Changing a minibinder against cytochrome b-c1 complex subunit 7

The target is cytochrome b-c1 complex subunit 7 from Oomycota: MSKLIAKVAALYRKKVGESLTQYGLKYDDVLVDTPEVVTALSWLKKKDYLGRTRRIARAADCGLKRSYLTEELQQVQRPFDNYLYEKVQEAEKLQVERDALTKW

The starting binder is: GSEEEEEEIEEELEEEAEKKLEKILEPAFEEIDEALEYLFPTHSPHNFPYEFHIAIGEIGENLMEQAIKIEEEFEEKLKKKLS

Predicted starting complex, target first:
Amino acid sequence: MSKLIAKVAALYRKKVGESLTQYGLKYDDVLVDTPEVVTALSWLKKKDYLGRTRRIARAADCGLKRSYLTEELQQVQRPFDNYLYEKVQEAEKLQVERDALTKW
Amino acid sequence: GSEEEEEEIEEELEEEAEKKLEKILEPAFEEIDEALEYLFPTHSPHNFPYEFHIAIGEIGENLMEQAIKIEEEFEEKLKKKLS
């Protein structure tokens, strides 16, 4: 990827992160509900799953009230703390292995 | 051209391309903000995360398509001016 394309991607990612922060969301909170994401969610510890549920509920409340988190709360957000990413990759790897073993 | 002249041409064309990139970024950022304002009052908490993710994916794809065209124009102009 060229320097120009990489710069655009970085600026876009930064803006997405700022928007997530305004609502107290993480990127992995909003992943589309594919089979692999559903599987990865089933592997979360109860505390992590509860945290996700609470963040989504808080974001919905912010949206309903048409407000953002306070600036103090925004400053401690970690929107790209990708807590589900590795589990999604593991779920995808398992599906590929099953397909290779059963598609013969 | 000398190496100094070629560097000046490349820098001028890069600056032109960067200005065009700024012009496509501004609307994309506005679309993200508008998507959030629209999705919260019209979607339930169960559906909002998925619709937001889809929206930022579509906005990002459109933005990257435009950025690629700008880069292709930059490369073409550079090739013509240095040949």

All structures here, and all verdicts on whether a change strengthens, weakens or preserves binding, are computed rather than measured.

Problem: Ile59, on the binder's second helix, rests against the target's Tyr12. Is the I59N variant worth synthesizing for tighter binding?

Solution: Probably not; predicted binding looks unchanged. Asparagine keeps the contact and adds a hydrogen bond to Tyr12, but losses elsewhere, including binder Tyr50's bond to target Asp33, may offset it. The starting design remains the template.

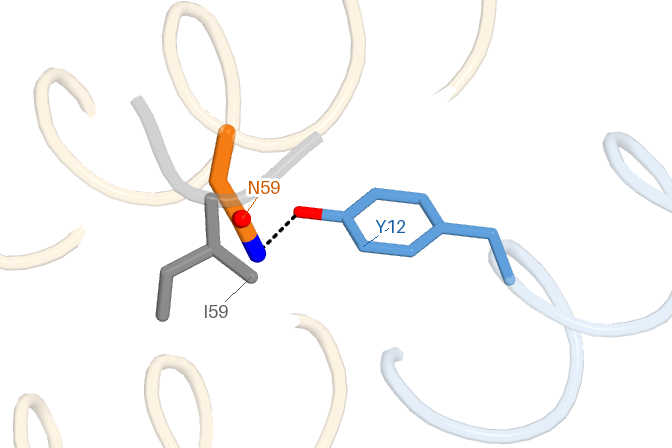
I59N beside target Tyr12, with the old side chain gray, the new one orange and the target blue. Dashes in these pictures mark polar contacts in a single prediction; some don't hold up in repeat predictions, and the text doesn't count them.

Problem: Leu21, on the binder's first helix, touches target Leu4 and Val8. Good or bad for binding: L21W?

Solution: Bad, the prediction says. Tryptophan also reaches target Lys7 and Leu11, but binder Phe29 loses target Tyr12 and binder Tyr50 loses Asp33. The large ring may disturb how the helices sit.

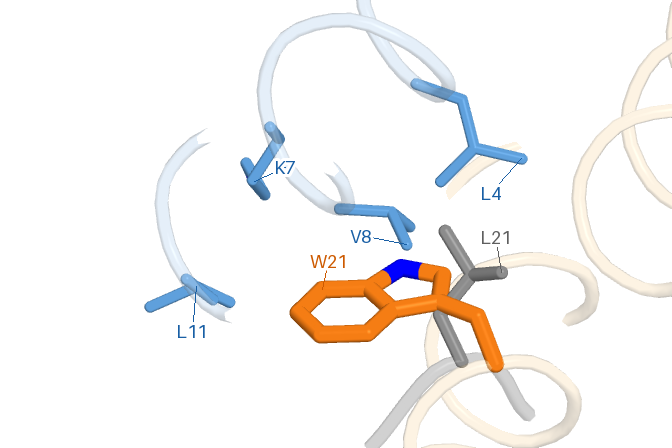
L21W with target Leu4, Lys7, Val8 and Leu11.

Problem: The binder's Leu25, one turn along, only grazes target Val8 and Leu11. How is binding affected by L25S?

Solution: Negatively, as modelled. Serine retains just a faint contact with Val8. Even a loosely fitted leucine probably helps shield this greasy patch from water, which a small polar side chain does poorly.

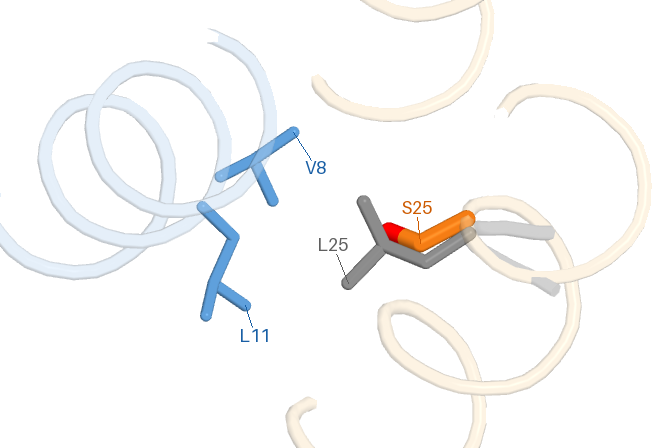
L25S with target Val8 and Leu11.

Problem: Ala67, on the binder's second helix, sits against target Val8. Does A67M help or hurt?

Solution: It is predicted to hurt. Methionine adds target Ile5, while binder Leu63 loses Val8. In this template, the longer side chain may gain its contact at a neighbor's expense.

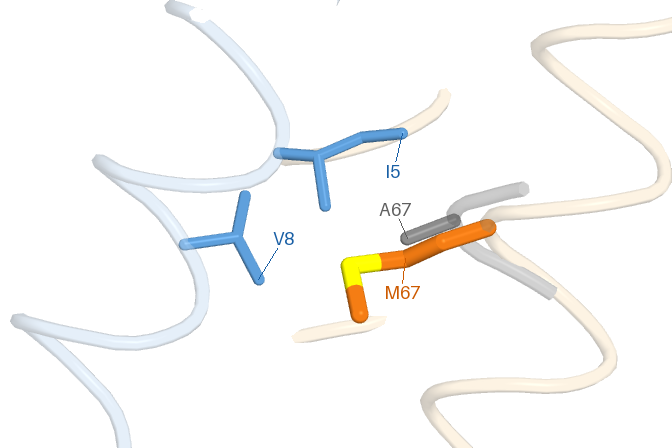
A67M with target Ile5 and Val8.

Problem: On the binder's second helix, His53 hydrogen-bonds to target Tyr27 and touches Val30, Leu31 and Val32, while Glu71 bonds to target Ser2 and touches Ile5. Is a variant with H53N and E71D worth making for tighter binding?

Solution: Yes, likely worth it: predicted binding improves, and this becomes the template. Asn53 hydrogen-bonds to the backbone of target Val30 and still touches Val30 and Val32. Asp71 keeps the same partners, and binder Phe74 gains target Leu4. Shorter polar side chains may let the helix settle better, though neither change can be credited alone.

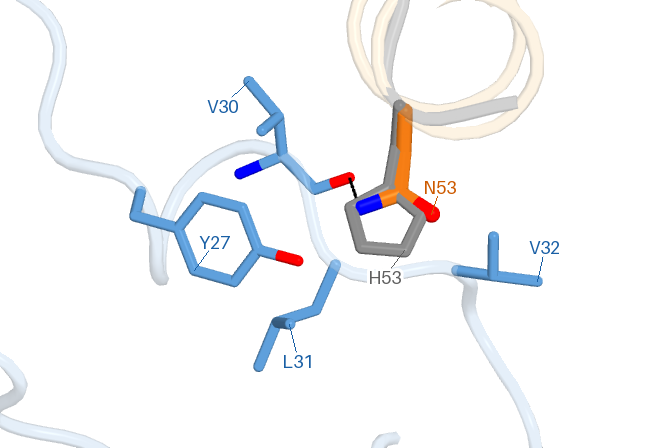
H53N with target Tyr27, Val30, Leu31 and Val32.

Problem: Binder Asn53 now holds the target loop through the Val30 backbone. Good or bad for binding: N53R?

Solution: Bad, by the calculation. Arginine touches Val30 without the hydrogen bond, and binder Phe48 and Phe52 lose target Leu25 and Val30, respectively. A long, charged side chain seems to fit poorly here.

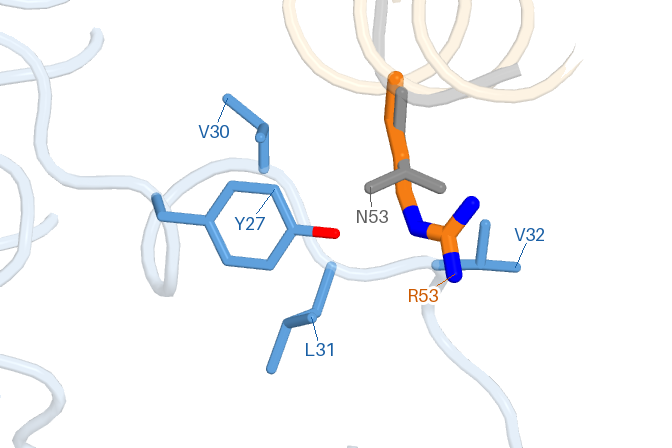
N53R with target Tyr27, Val30, Leu31 and Val32.

Problem: Pro49, early in the binder's second helix, lies against target Val30 and Ile56. How is binding affected by P49V?

Solution: Positively, with a large predicted gain, so this is the new template. Valine keeps both partners and adds target Leu25. Nearby, binder Pro41 gains target Ala60 and Leu64, while binder Phe40 loses Tyr23 and Ala59. Valine probably fills the hydrophobic pocket better, and removing proline's backbone constraint may also help.

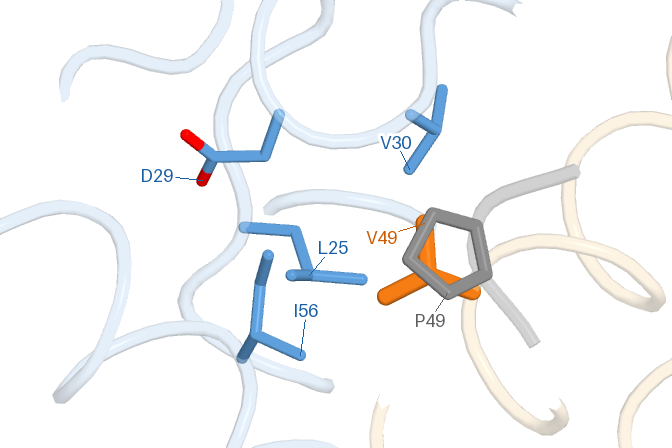
P49V with target Leu25, Asp29, Val30 and Ile56.

Problem: Ile32, on the binder's first helix, contacts target Tyr12 and Lys15, and Phe40, in the binder's loop, now only brushes target Arg66. Do I32L and F40A together help or hurt?

Solution: They help in the prediction, and both join the template. Leu32 keeps only Tyr12, Ala40 has no stable contact, and binder Ile59 picks up Tyr12. Better packing around that tyrosine or removal of an underused ring could be responsible; the variant cannot separate them.

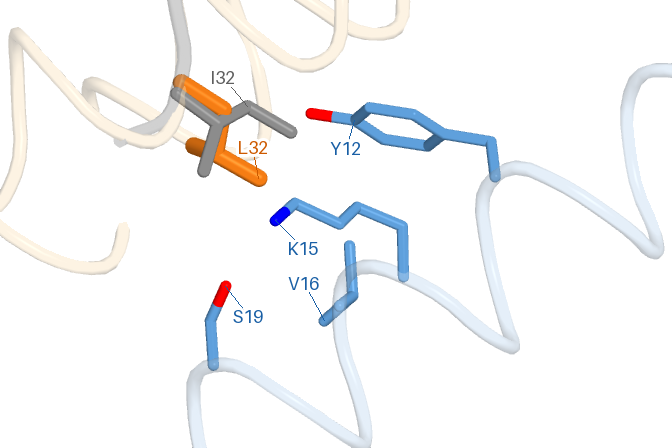
I32L with target Tyr12, Lys15, Val16 and Ser19.

Problem: Binder Leu21 meets target Leu4 and Val8, and binder Ala67 shares Val8. Is L21I plus A67M worth synthesizing to tighten binding?

Solution: Probably not; computed binding is about the same, and the template stays. Ile21 keeps both partners and Met67 spans target Leu4, Ile5 and Val8, but binder Leu25 and Phe29 lose target Leu11. Methionine's earlier cost may depend on its surroundings, since both position 21 and the template differ here.

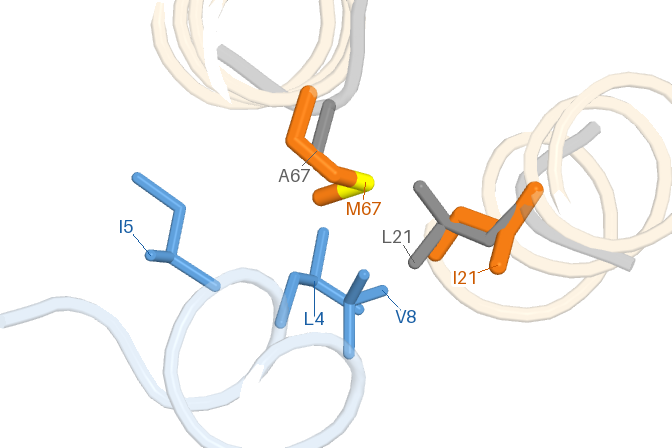
A67M and L21I with target Leu4, Ile5 and Val8.

Problem: Leu39, in the binder's loop, has no lasting target contact, while binder Asn53 bonds to the backbone of target Val30. Good or bad for binding: L39M with N53H?

Solution: Neither good nor bad, as predicted, so neither is kept. Met39 stays unengaged, and His53 makes the same backbone bond while adding target Val32. That bond may matter more than which of the two residues supplies it.

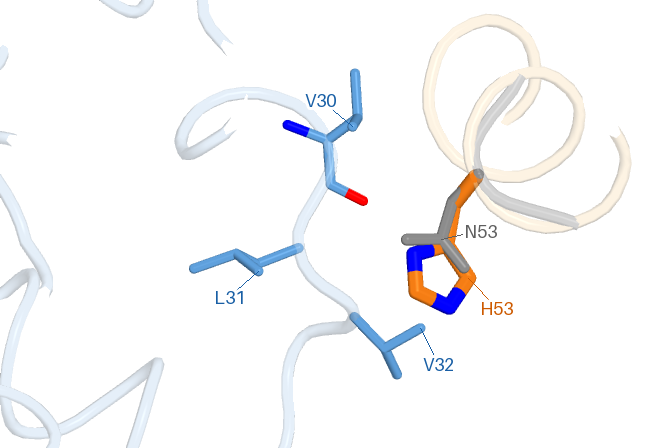
N53H with target Val30, Leu31 and Val32.

Problem: Binder Ala67 still faces target Val8. How is binding affected by A67L?

Solution: Negatively, according to the prediction. Leucine adds target Ile5, but binder Asp71 loses that residue and binder Met64 loses target Ala9. As with methionine alone, extra bulk appears to displace neighboring contacts.

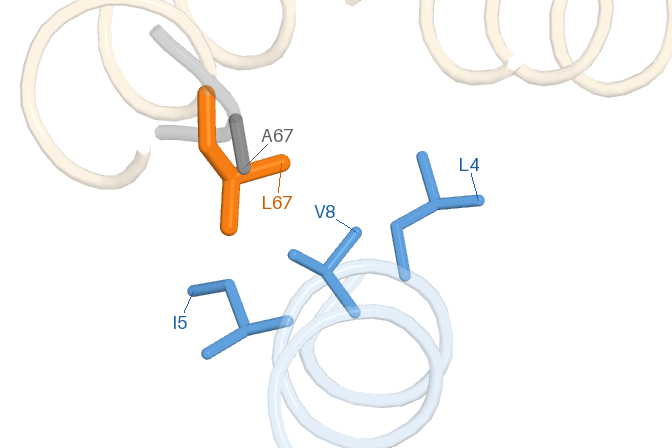
A67L with target Leu4, Ile5 and Val8.

Problem: On the binder's first helix, Glu18 forms a salt bridge with target Lys7, and Leu21 touches target Leu4 and Val8. Does E18L with L21F help or hurt?

Solution: It hurts predicted binding. Leu18 trades the salt bridge for packing against Leu4, Lys7 and Val8, while Phe21 holds only Val8. Binder Glu14 takes over the bridge, but binder Phe29 loses target Leu11 and Tyr12. An aromatic ring at 21 may again be awkward, though either change could be at fault.

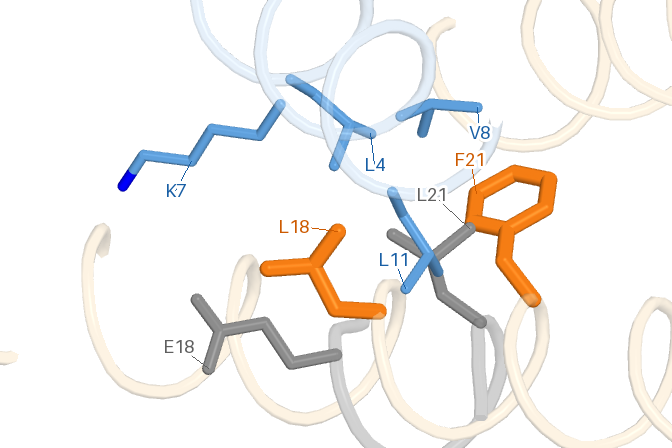
E18L and L21F with target Leu4, Lys7, Val8 and Leu11, the old binder overlaid on the new pose.

Problem: Leu36, late in the binder's first helix, makes a backbone hydrogen bond to target Tyr23. Is L36F worth synthesizing if the goal is tighter binding?

Solution: No, it is expected to bind worse. Phenylalanine keeps the bond and presses against target Ser19, Leu20 and Tyr23, yet binder Pro45 loses target Ile56 and Ala57. The ring may lever the start of the second helix away.

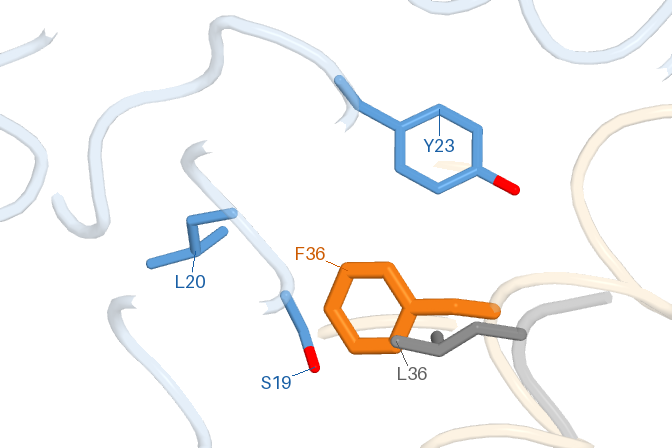
L36F with target Ser19, Leu20 and Tyr23.

Problem: Binder Glu18 pairs its charge with target Lys7. Good or bad for binding: E18N?

Solution: Neither, in the model, and the template stands. Asparagine hydrogen-bonds to Lys7, and binder Glu14 gains a salt bridge with target Lys3. These may make up for the lost charge pair.

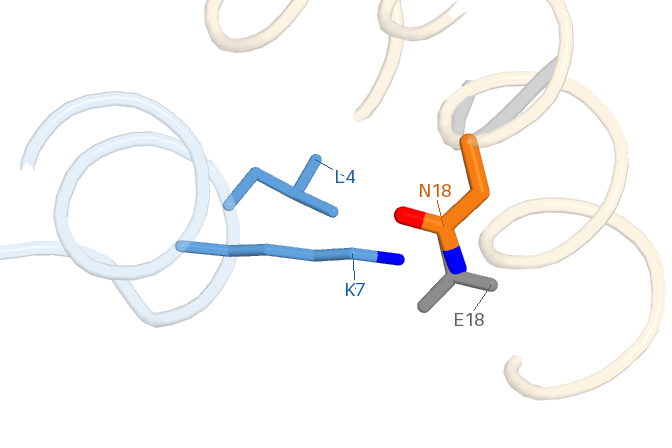
E18N with target Leu4 and Lys7.

Problem: Glu37, near the end of the binder's first helix, has a backbone hydrogen bond to target Arg66. How is binding affected by E37D?

Solution: It isn't, really, as far as the prediction goes, so Glu37 stays. Aspartate keeps that bond and adds one to target Tyr68, which may bring little because water competes for such polar groups.

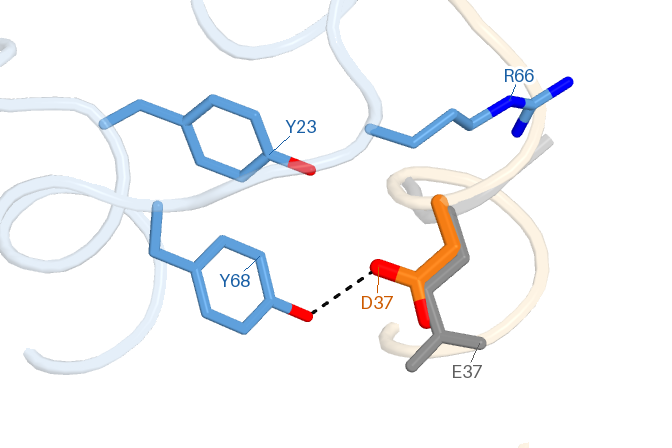
E37D with target Tyr23, Arg66 and Tyr68.

Problem: Binder Val49 nestles among target Leu25, Val30 and Ile56. Does V49I help or hurt?

Solution: Neither; modelled binding holds steady, and valine is retained. Isoleucine touches Val30 and Ile56 but not Leu25, suggesting that a branched hydrophobic residue matters more than that particular contact.

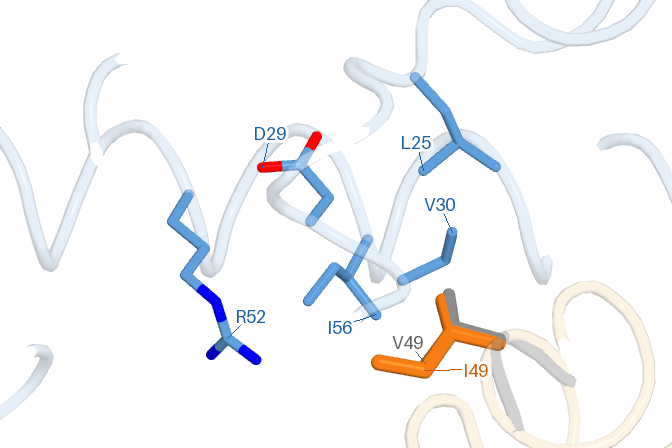
V49I with target Leu25, Asp29, Val30, Arg52 and Ile56.

Problem: The template's Val49 still contacts target Leu25, Val30 and Ile56. Is the V49P variant worth making for tighter binding?

Solution: No, it is predicted to bind worse. Proline keeps Val30 and Ile56, but binder Pro45 loses target Ile56 and Ala57, and binder Phe48 loses Gly63. Since isoleucine gives up Leu25 without penalty, proline's shape or backbone constraint is the likelier cause.

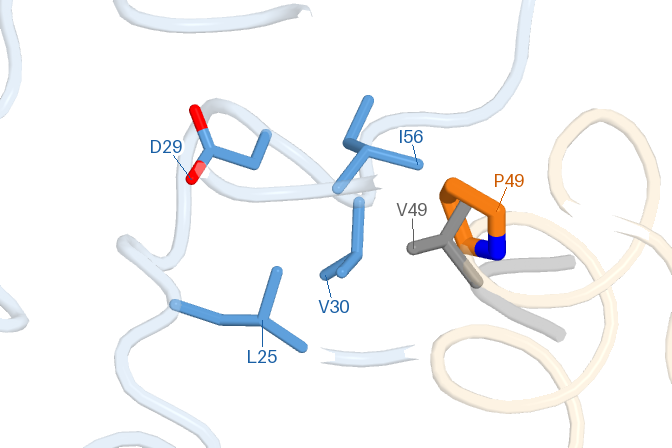
V49P with target Leu25, Asp29, Val30 and Ile56.

The best design carries I32L, F40A, P49V, H53N and E71D. It is predicted to bind far better than the start, with a confidently modelled interface.

Its sequence is: GSEEEEEEIEEELEEEAEKKLEKILEPAFEELDEALEYLAPTHSPHNFVYEFNIAIGEIGENLMEQAIKIDEEFEEKLKKKLS

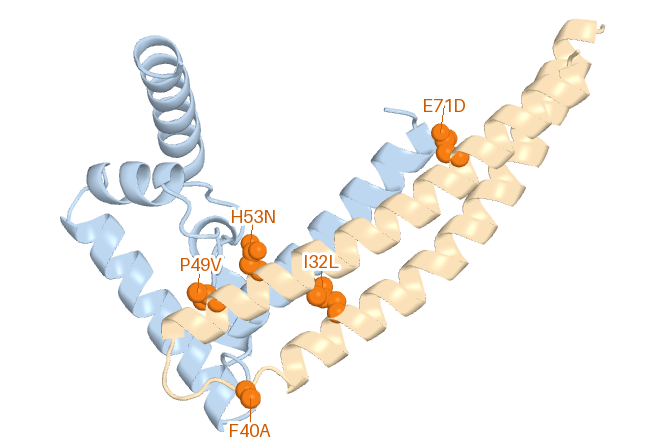
The final complex, with the target pale blue, the binder pale orange and side chains that differ from the start as orange spheres.

The predictions favor a binder that covers two largely hydrophobic regions. Along the target helix bearing Leu4, Val8, Leu11 and Tyr12, the binder supplies leucines at 21, 25, 32 and 63, plus Phe29, Ile59, Phe74 and a small Ala67. Around target Tyr23, Leu25, Val30 and Ile56, it supplies Pro45, Phe48, Phe52 and, most clearly, valine or isoleucine at 49.

Polar contacts flank this packing. Asparagine or histidine at binder position 53 bonds to the target's Val30 backbone, binder Asp71 bonds to Ser2, and binder Glu18 and Asp33 pair with target Lys7 and Lys15, although asparagine also serves at 18.

On the binder, the predictions disfavor proline at 49, arginine at 53, serine at 25, phenylalanine at 36, tryptophan and possibly phenylalanine at 21, and enlarging 67 on its own. They favor side chains that fit without costing other residues their contacts.